# Mutating a minibinder against a DUF1149 family protein

The target was a DUF1149 family protein from Lactobacillaceae.

Target sequence: MKIIKGEVSVQAFHYDVESPKADAKTNLNISIEHPDLKGEDGQPLNEEKGKILQVVVPFDIHMENAPFKVSGLIGQVVQPVGFHGEIQDLDAKQVQQLSRPVIEYIETLTYQVTSVTLNHGVSLNFNDNPQFTPNEEVKKLRAEENNKEDNKEDK

Starting binder sequence: QKLHVHFFKDKDRLYMTYTDDKDEDKVLKKFKKLFGKYSKKDLKKFKKFLLKIFKKLIGGGGDEIDQ

The two are predicted to dock like this:
């Protein structure tokens, strides 16, 4: 799939010292959405080449036995050429292709910072394909939270 | 470290998460908590900025050669 890629933007990247004995936790989330293009000033973005998609990735990672943790928010707008389907029509491989540049920024920033702070770079690896589809109970919980009003945090 | 991949879809958004947690309900709550570190206003501002820099890439003079 050919993808027109905007610039990757790092909103936040945090490196914190952490006890190697603290619990390991990895939470990296890829959110893909179709943004509202009609609210832009000037010329609106057109989707003749394909849908314009917004990739937003918050993360909070403490690897097992690591003396540090990394967290932050990185995002990118992409345009998969020829894609005119709905967001829910994307499969796991397509999601990985669309999100790969943002994930690579997380891996690269972590490696570069640890090269300085620890005198050797630490490589994160998020190359694996997703293995499952959400079950009905997760979908039901998701629907119930969406129905509880919009004064909760965004998804 | 062993990572689990969870894939969530709804009508307007798609999520894929890498986590060390197997429980999908807990993963969904952690996912929402992680985004909740950022206010709706800050997320909206960031999302608008991403569109702005993308618009400069494709709209800045009709430069179609390097697709």
């Amino acid at each position: 799939m050919k993808i027109i890629k905007g610039e990757v933007s790092v909103q936040a990247f945090h490196y914190d010292v952490e006890s190697p004995k603290a619990d390991a936790k990895t939470n990296l989330n890829i959110s893909i959405e179709h943004p509202d293009l009609k609210g832009e000033d000037g010329q609106p973005l057109n989707e003749e080449k394909g849908k314009i998609l917004q990739v937003v990735v918050p993360f909070d990672i403490h690897m097992e036995n690591a003396p540090f943790k990394v967290s932050g928010l990185i995002g990118q707008v992409v345009q998969p050429v020829g894609f005119h389907g709905e967001i829910q029509d994307l499969d796991a491989k397509q999601v990985q292709q669309l999100s790969r540049p943002v994930i690579e920024y997380i891996e690269t920033l972590t490696y570069q910072v640890t090269s300085v702070t620890l005198n050797h770079g630490v490589s994160l690896n998020f190359n694996d394909n997703p293995q499952f589809t959400p079950n009905e109970e997760v979908k039901k919980l998701r629907a119930e939270e969406n129905n509880k009003e919009d004064n909760k945090e965004d998804k | 470290q062993k990572l689990h991949v969870h894939f969530f879809k709804d009508k307007d958004r798609l999520y894929m998460t890498y986590t060390d947690d197997k429980d999908e309900d807990k993963v969904l709550k952690k996912f929402k908590k992680l985004f909740g570190k950022y206010s709706k206003k800050d997320l909206k501002k960031f999302k608008k900025f991403l569109l702005k820099i993308f618009k400069k890439l494709i709209g800045g003079g009709g430069d179609e050669i390097d697709q």

All structures were modeled, and every effect on binding is a computed estimate that has not been tested experimentally.

## 1. D20E + L34F + L51E + I58L

This variant was predicted to impair binding relative to the starting design, which remained the parent. It could not be placed reliably on the target, so its contacts were unknown. In the parent, binder Leu51 in helix 2 lay against target Pro35 and Val77. A charged glutamate may have suited that nonpolar patch poorly, although the other mutations could have contributed.

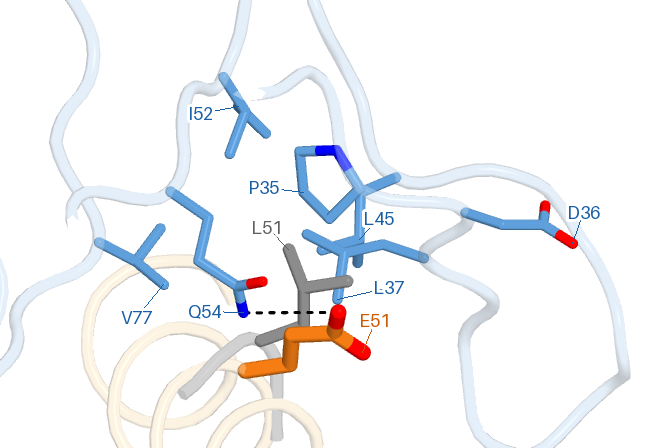
L51E near target Pro35 and Val77, with the old side chain gray, the new one orange and target residues blue. Each close-up shows one of several predicted models, with close polar atoms joined by dashes; the text goes by what most predictions agree on, which may be fewer bonds.

## 2. L3M + F7W

Predicted binding was essentially unchanged, and the parent was kept. In strand 1, binder Trp7 retained the phenylalanine's contacts with target Ala92 and Val95 and exchanged Asp91 for Phe132. Binder loop residue Met3 still touched target Thr26 but no longer Phe126. Both positions appeared to accept another hydrophobic side chain.

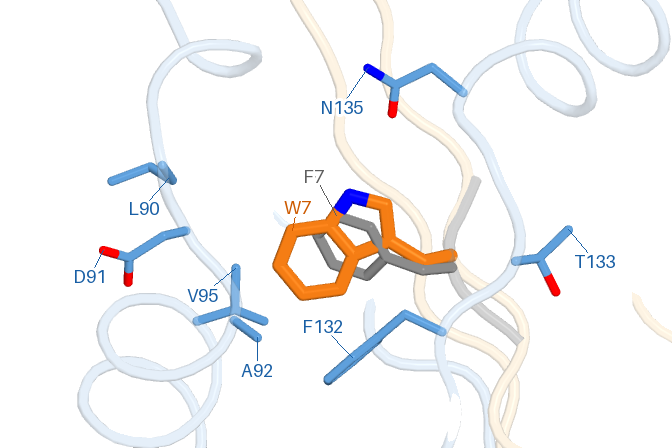
F7W beside target Ala92, Val95 and Phe132.

## 3. L3F + E64H

The pair was predicted to be neutral and was not adopted. Like methionine, phenylalanine at binder position 3 kept target Thr26 and lost Phe126, suggesting that the latter contact was dispensable. Binder loop position 64 had no stable partner before or after.

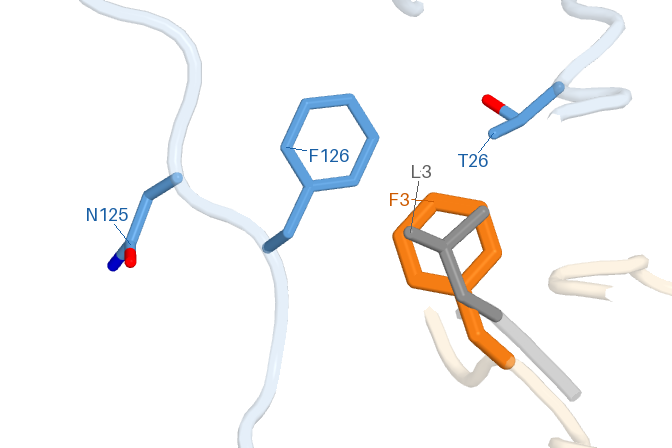
L3F near target Thr26 and Phe126.

## 4. Q1L + D12H + Y18E + F54L

Predicted binding was reduced, and no dependable model of the complex emerged. In the parent, binder Tyr18 in strand 2 paired with the backbone of target Leu28, rested against Leu28 and Phe126, and hydrogen-bonded to Gln96. Glutamate offers no aromatic surface for such packing, a plausible cost that could not be separated from the other changes.

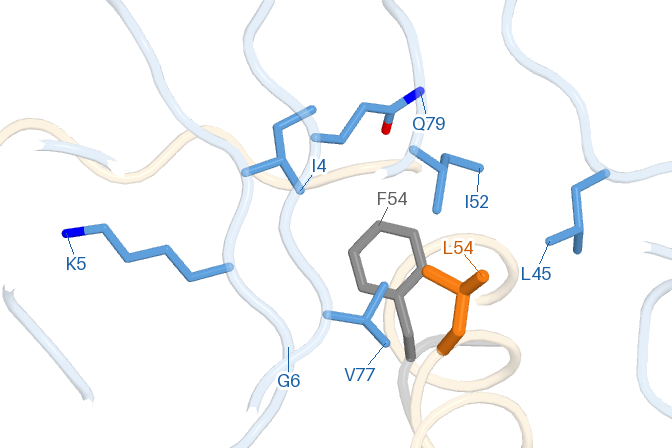
F54L among target Ile4, Ile52 and Val77.

## 5. F7A + I53V + F54Y + E64D

Together these mutations were predicted to be neutral, leaving the parent in place. Binder Ala7 gave up target Asp91, Ala92 and Val95 but met Phe132 and formed a backbone hydrogen bond with Thr133, perhaps in compensation. Binder Tyr54 preserved much of the phenylalanine's packing and hydrogen-bonded to target Gln79, while binder Val53 still reached target Glu7.

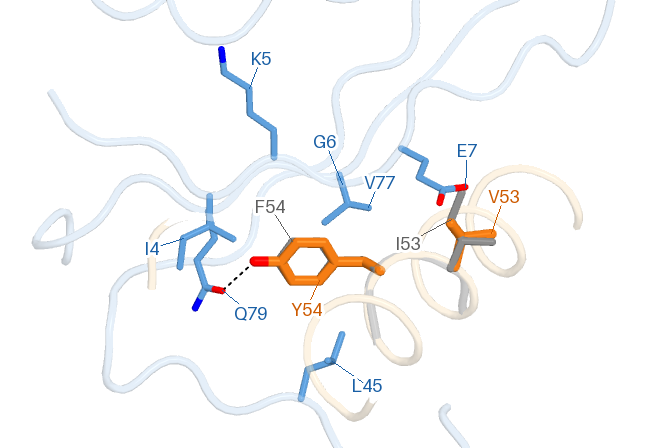
F54Y + I53V near target Ile4, Glu7, Val77 and Gln79.

## 6. V5L + M16W + Y38H + F54L

This combination was predicted to be strongly deleterious, and its position on the target was uncertain. In the parent, binder Met16 in strand 2 fitted among target Ile30, Val95 and Gln96. A rigid, bulky tryptophan may not have fitted where flexible methionine did, but there were no reliable new contacts to check this against.

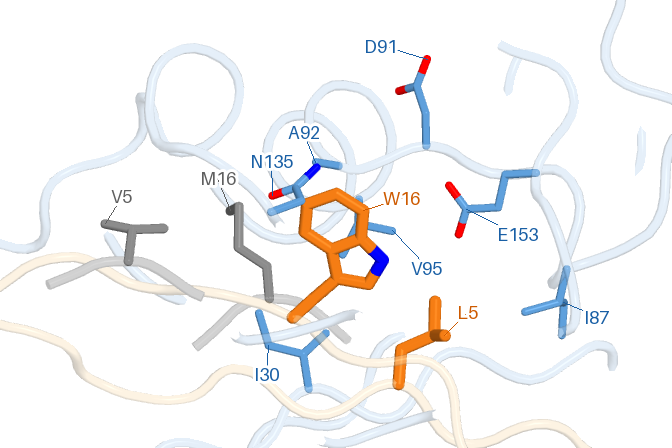
M16W + V5L with target Ile30, Ala92 and Val95.

## 7. L14V + L57Q

Predicted binding was greatly improved, and this variant became the parent. In strand 2, binder Val14 kept the backbone hydrogen bond to target Ile32 and the contact with Ile87, while its side chain now met Ile32 instead of Val95. Valine is β-branched and favors strands, which may have helped this pairing.

In helix 2, binder Leu57 had only grazed the target, whereas Gln57 lay against target Gly6 and Glu7 and hydrogen-bonded to the Glu7 backbone. An amide can satisfy exposed backbone groups as leucine cannot. Either mutation, or both, could have produced the gain.

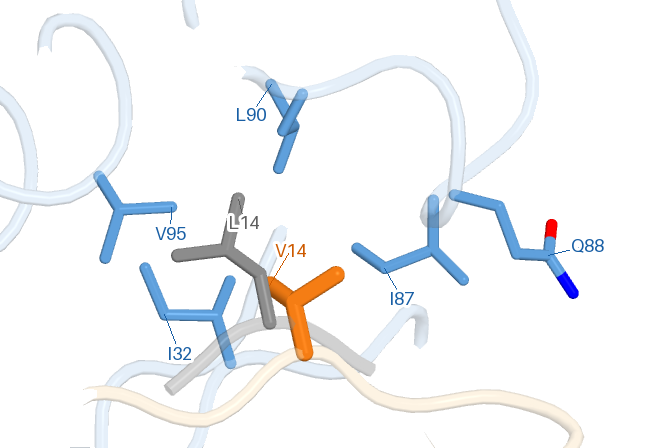
L14V beside target Ile32, Ile87 and Val95.

## 8. M16A + I65V

Against the new parent, this pair was predicted to impair binding severely. Binder Met16 had reached target Ile30, Ala92, Val95, Gln96 and Phe132, but Ala16 retained only its packing and backbone bond with Ile30. Binder loop position 65 hardly engaged the target in either form, so the space vacated by methionine was the likelier cause.

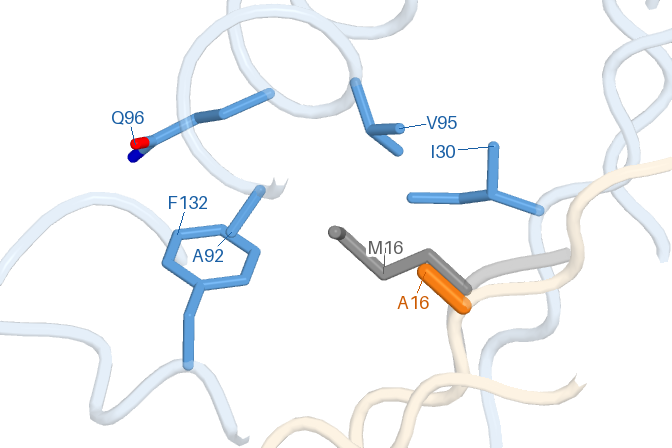
M16A among target Ile30, Ala92, Val95, Gln96 and Phe132.

## 9. F7Y + D20Y + E24V + Q57L

These changes were predicted to be deleterious. Restoring binder Leu57 removed the hydrogen bond to target Glu7, and binder loop residue Tyr20 lost the bond that aspartate had made to the backbone of target Thr26. Binder Tyr7 gained a bond to the backbone of target Leu90, but the polar losses may have outweighed it.

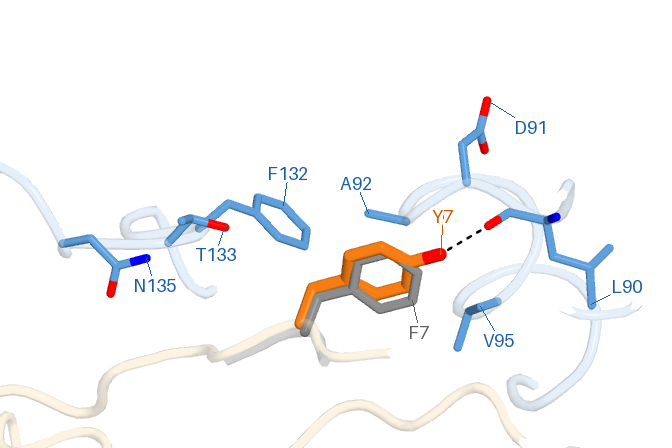
F7Y near target Leu90, Asp91, Ala92 and Val95.

## 10. V14L + M16I

Predicted binding was sharply reduced. Both binder residues kept their backbone pairing, but Leu14 traded side-chain contact with target Ile32 and Ile87 for Val95, and binder Ile16 no longer reached target Ala92, Gln96 or Phe132. Because both replacements were hydrophobic, side-chain length and branching probably mattered along this strand.

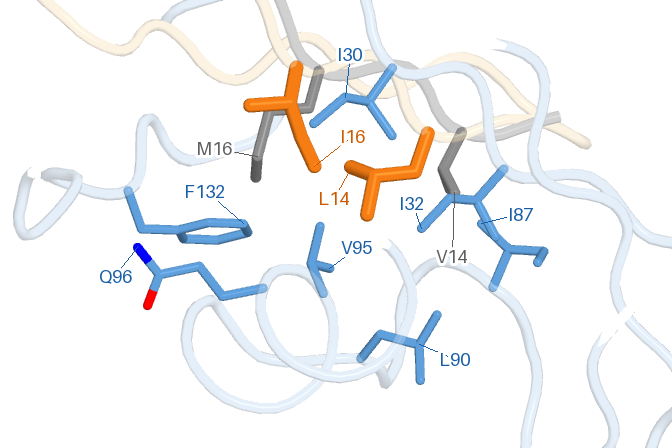
M16I + V14L with target Ile30, Ile32, Ile87 and Val95.

## 11. K9I + K47Y

Replacing these lysines was predicted to be highly deleterious. In strand 1, binder Ile9 touched target Gln88 and Val138 but lacked lysine's hydrogen bond to the Gln88 backbone. In helix 2, binder Tyr47 stayed against target Gln54 and Val56 but lost the salt bridge to Glu33 and the hydrogen bond to Gln54. Packing alone apparently could not replace these polar interactions.

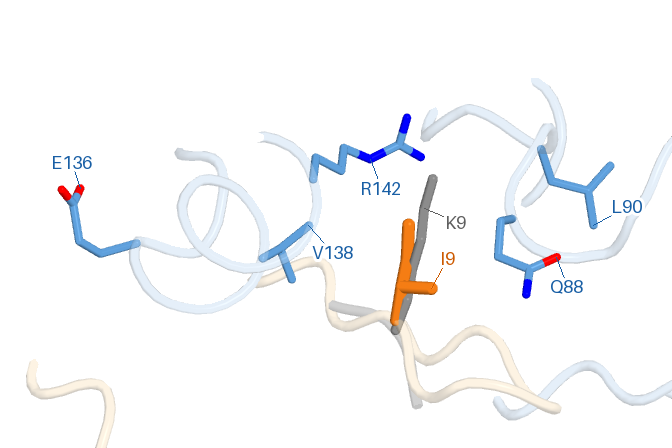
K9I near target Gln88 and Val138.

## 12. R13V + Y15R + F54T + K55Q

Predicted binding was about the same, so the parent was retained. Binder Val13 and Gln55 lacked the former salt bridges to target Glu33 and Asp41, respectively. Binder Thr54 touched only target Val77, where phenylalanine had covered a broad patch including Ile4, Leu45 and Ile52. The contacts did not explain why these losses were tolerated.

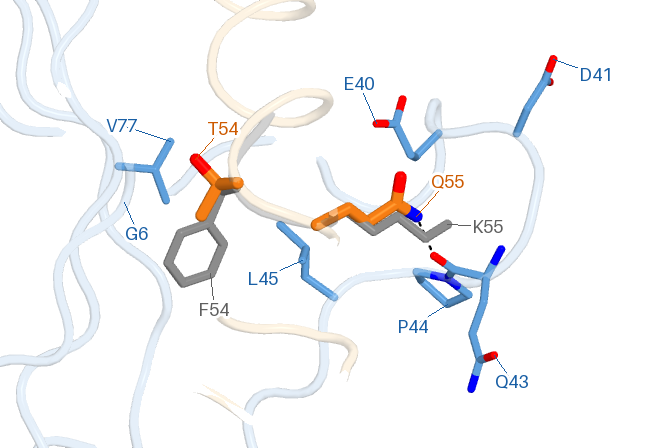
F54T + K55Q near target Asp41, Gln43, Leu45 and Val77.

## 13. F8N + F49W

This variant was predicted to impair binding greatly. Binder Trp49 in helix 2 gained a hydrogen bond to target Ser9, and binder position 8 had no persistent contact before or after, so the local contacts offered no explanation. An indirect effect was possible: binder Leu3 lost target Thr26 and Phe126, and binder Lys9 approached the similarly charged target Arg142.

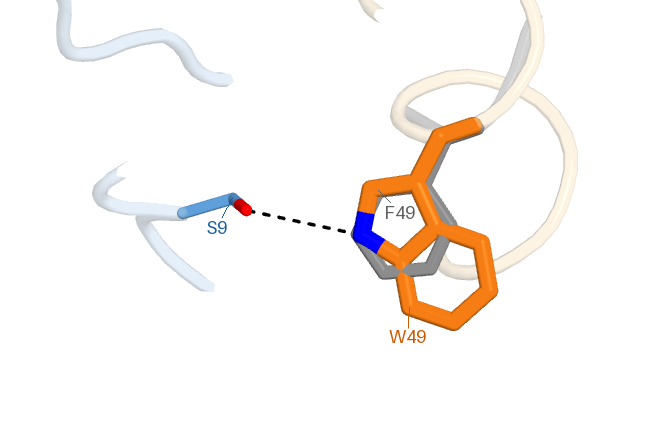
F49W beside target Ser9.

## 14. D12L + D20F + E24S + L34I

A large reduction in predicted binding followed these mutations. Binder Phe20 met target Ala24 and Met63 in place of Lys25 and Thr26, losing the hydrogen bond to the Thr26 backbone. In helix 1, binder Ile34 kept target Asn27 and Pro58 but lost Asn29 and Phe59. Both changes may have loosened the fit along the same target strand.

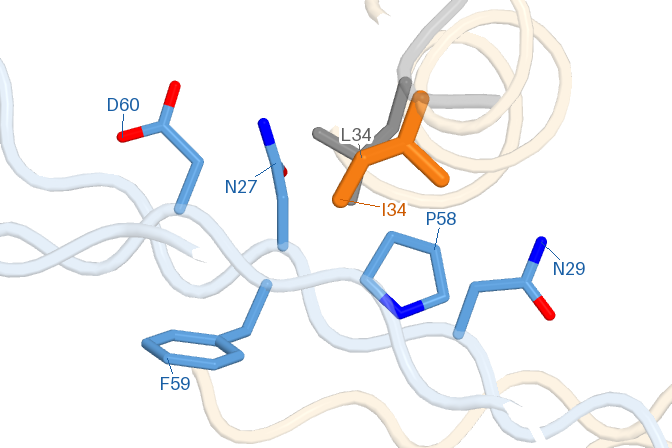
L34I among target Asn27, Asn29, Pro58 and Phe59.

## 15. V5A + F8I + D20E + F46M

The set was predicted to be deleterious. In helix 2, binder Met46 kept most of phenylalanine's partners, including target Leu73 and Ile74, but lost Ser9. Binder Glu20 preserved the bond to the backbone of target Thr26, and binder Ala5 exchanged target Phe132 for Pro130 and a backbone bond with Gln131. These mixed changes pointed to no clear cause.

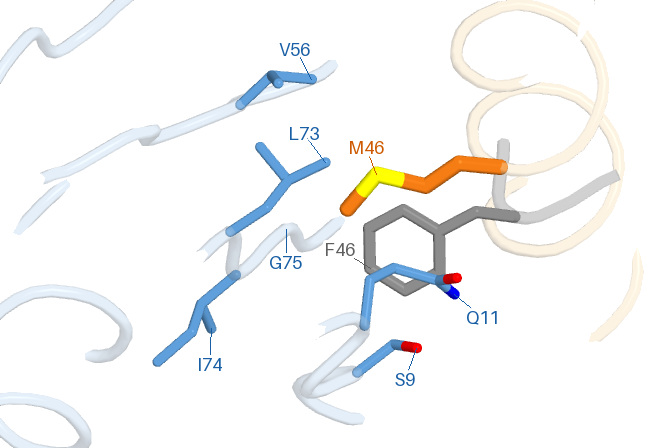
F46M near target Ser9, Gln11, Leu73 and Ile74.

## 16. K2A + L43G

Predicted binding was reduced. Binder loop residue Lys2 had no lasting target contact and binder Leu43 only brushed target Leu73, while neither replacement engaged the target, so direct contacts explained little. Glycine favors helices poorly and may have destabilized helix 2.

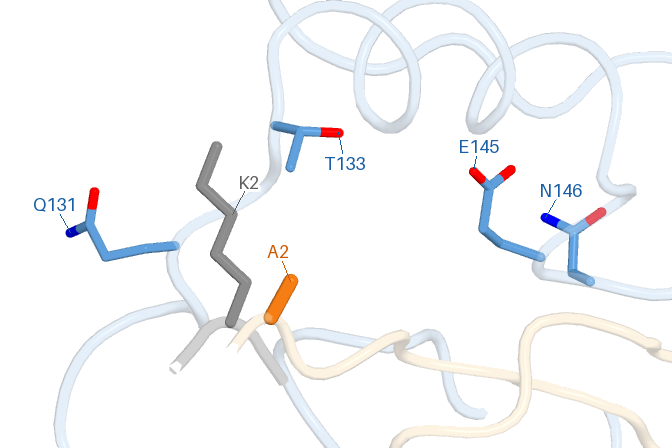
K2A with target Gln131, Thr133, Glu145 and Asn146.

## 17. M16R + K55R

These arginines were predicted to impair binding. Binder Arg16 retained target Ile30, Val95 and Gln96 and hydrogen-bonded to the Ala92 backbone, but lost Phe132. Bringing a charge into these largely nonpolar surroundings may have been costly. Binder Arg55 made a seemingly milder change, moving its salt bridge from target Asp41 to Glu40.

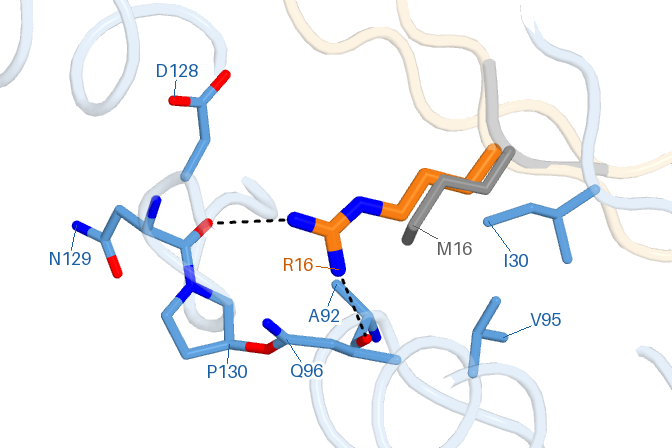
M16R among target Ile30, Ala92, Val95 and Gln96.

## 18. H4Y + E24P + D25K + F35Y

This variant was predicted to be beneficial and replaced the parent. In helix 1, binder Tyr35 kept target Pro58 and exchanged Ser31 for packing and a hydrogen bond with Asn29, an amide well suited to tyrosine's hydroxyl. Binder Pro24 met target Glu137 instead of bonding to Asn135, and binder Lys25 reached target Leu141.

Binder Val27 and Leu28 also gained target Val138 and Leu141, respectively, suggesting that helix 1 sat better against this target helix. Binder Tyr4 made no stable contact. No single mutation could be given the credit.

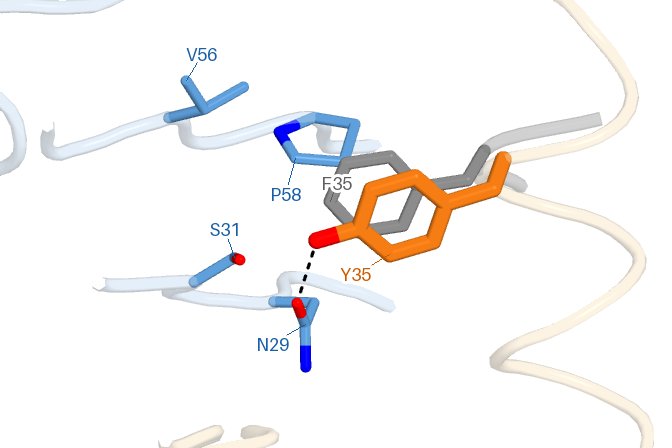
F35Y beside target Asn29, Ser31 and Pro58.

## The resulting design

The best design came from variant 18 and carried H4Y + L14V + E24P + D25K + F35Y + L57Q. Its predicted binding was greatly improved over the start, and its interface was modeled with confidence.

Final binder sequence: QKLYVHFFKDKDRVYMTYTDDKDPKKVLKKFKKLYGKYSKKDLKKFKKFLLKIFKKQIGGGGDEIDQ

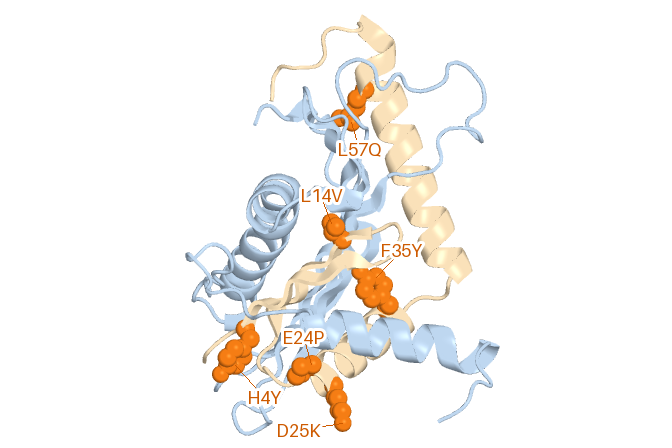
The final complex, with the target pale blue, the binder pale orange and side chains that differ from the start as orange spheres.

## What this target wants from a binder

The predictions favored a binder strand whose Val14, Met16 and Tyr18 paired with the backbones of target Ile32, Ile30 and Leu28. Position 16 appeared to need a long, flexible, uncharged side chain: variants with alanine, isoleucine, tryptophan or arginine all fared worse, though each carried other mutations. A compact valine at 14 and an aromatic ring at 18 completed the preferred pattern.

Around this strand, the favored designs offered specific polar partners: binder Lys9 for the backbone of target Gln88, binder Tyr35 for target Asn29, binder Lys47 for target Glu33, and binder Gln57 for the backbone of target Glu7. They also kept binder Phe8, Asp20 and Leu34, which were replaced only in variants with reduced predicted binding. Binder positions 3, 7 and 54 tolerated several side chains in some combinations.

The predictions argued against shrinking, enlarging or charging binder Met16 and against trading the lysines at 9 and 47 together for packing alone. More tentatively, they disfavored glycine in helix 2 and acidic side chains in place of binder Tyr18 or Leu51.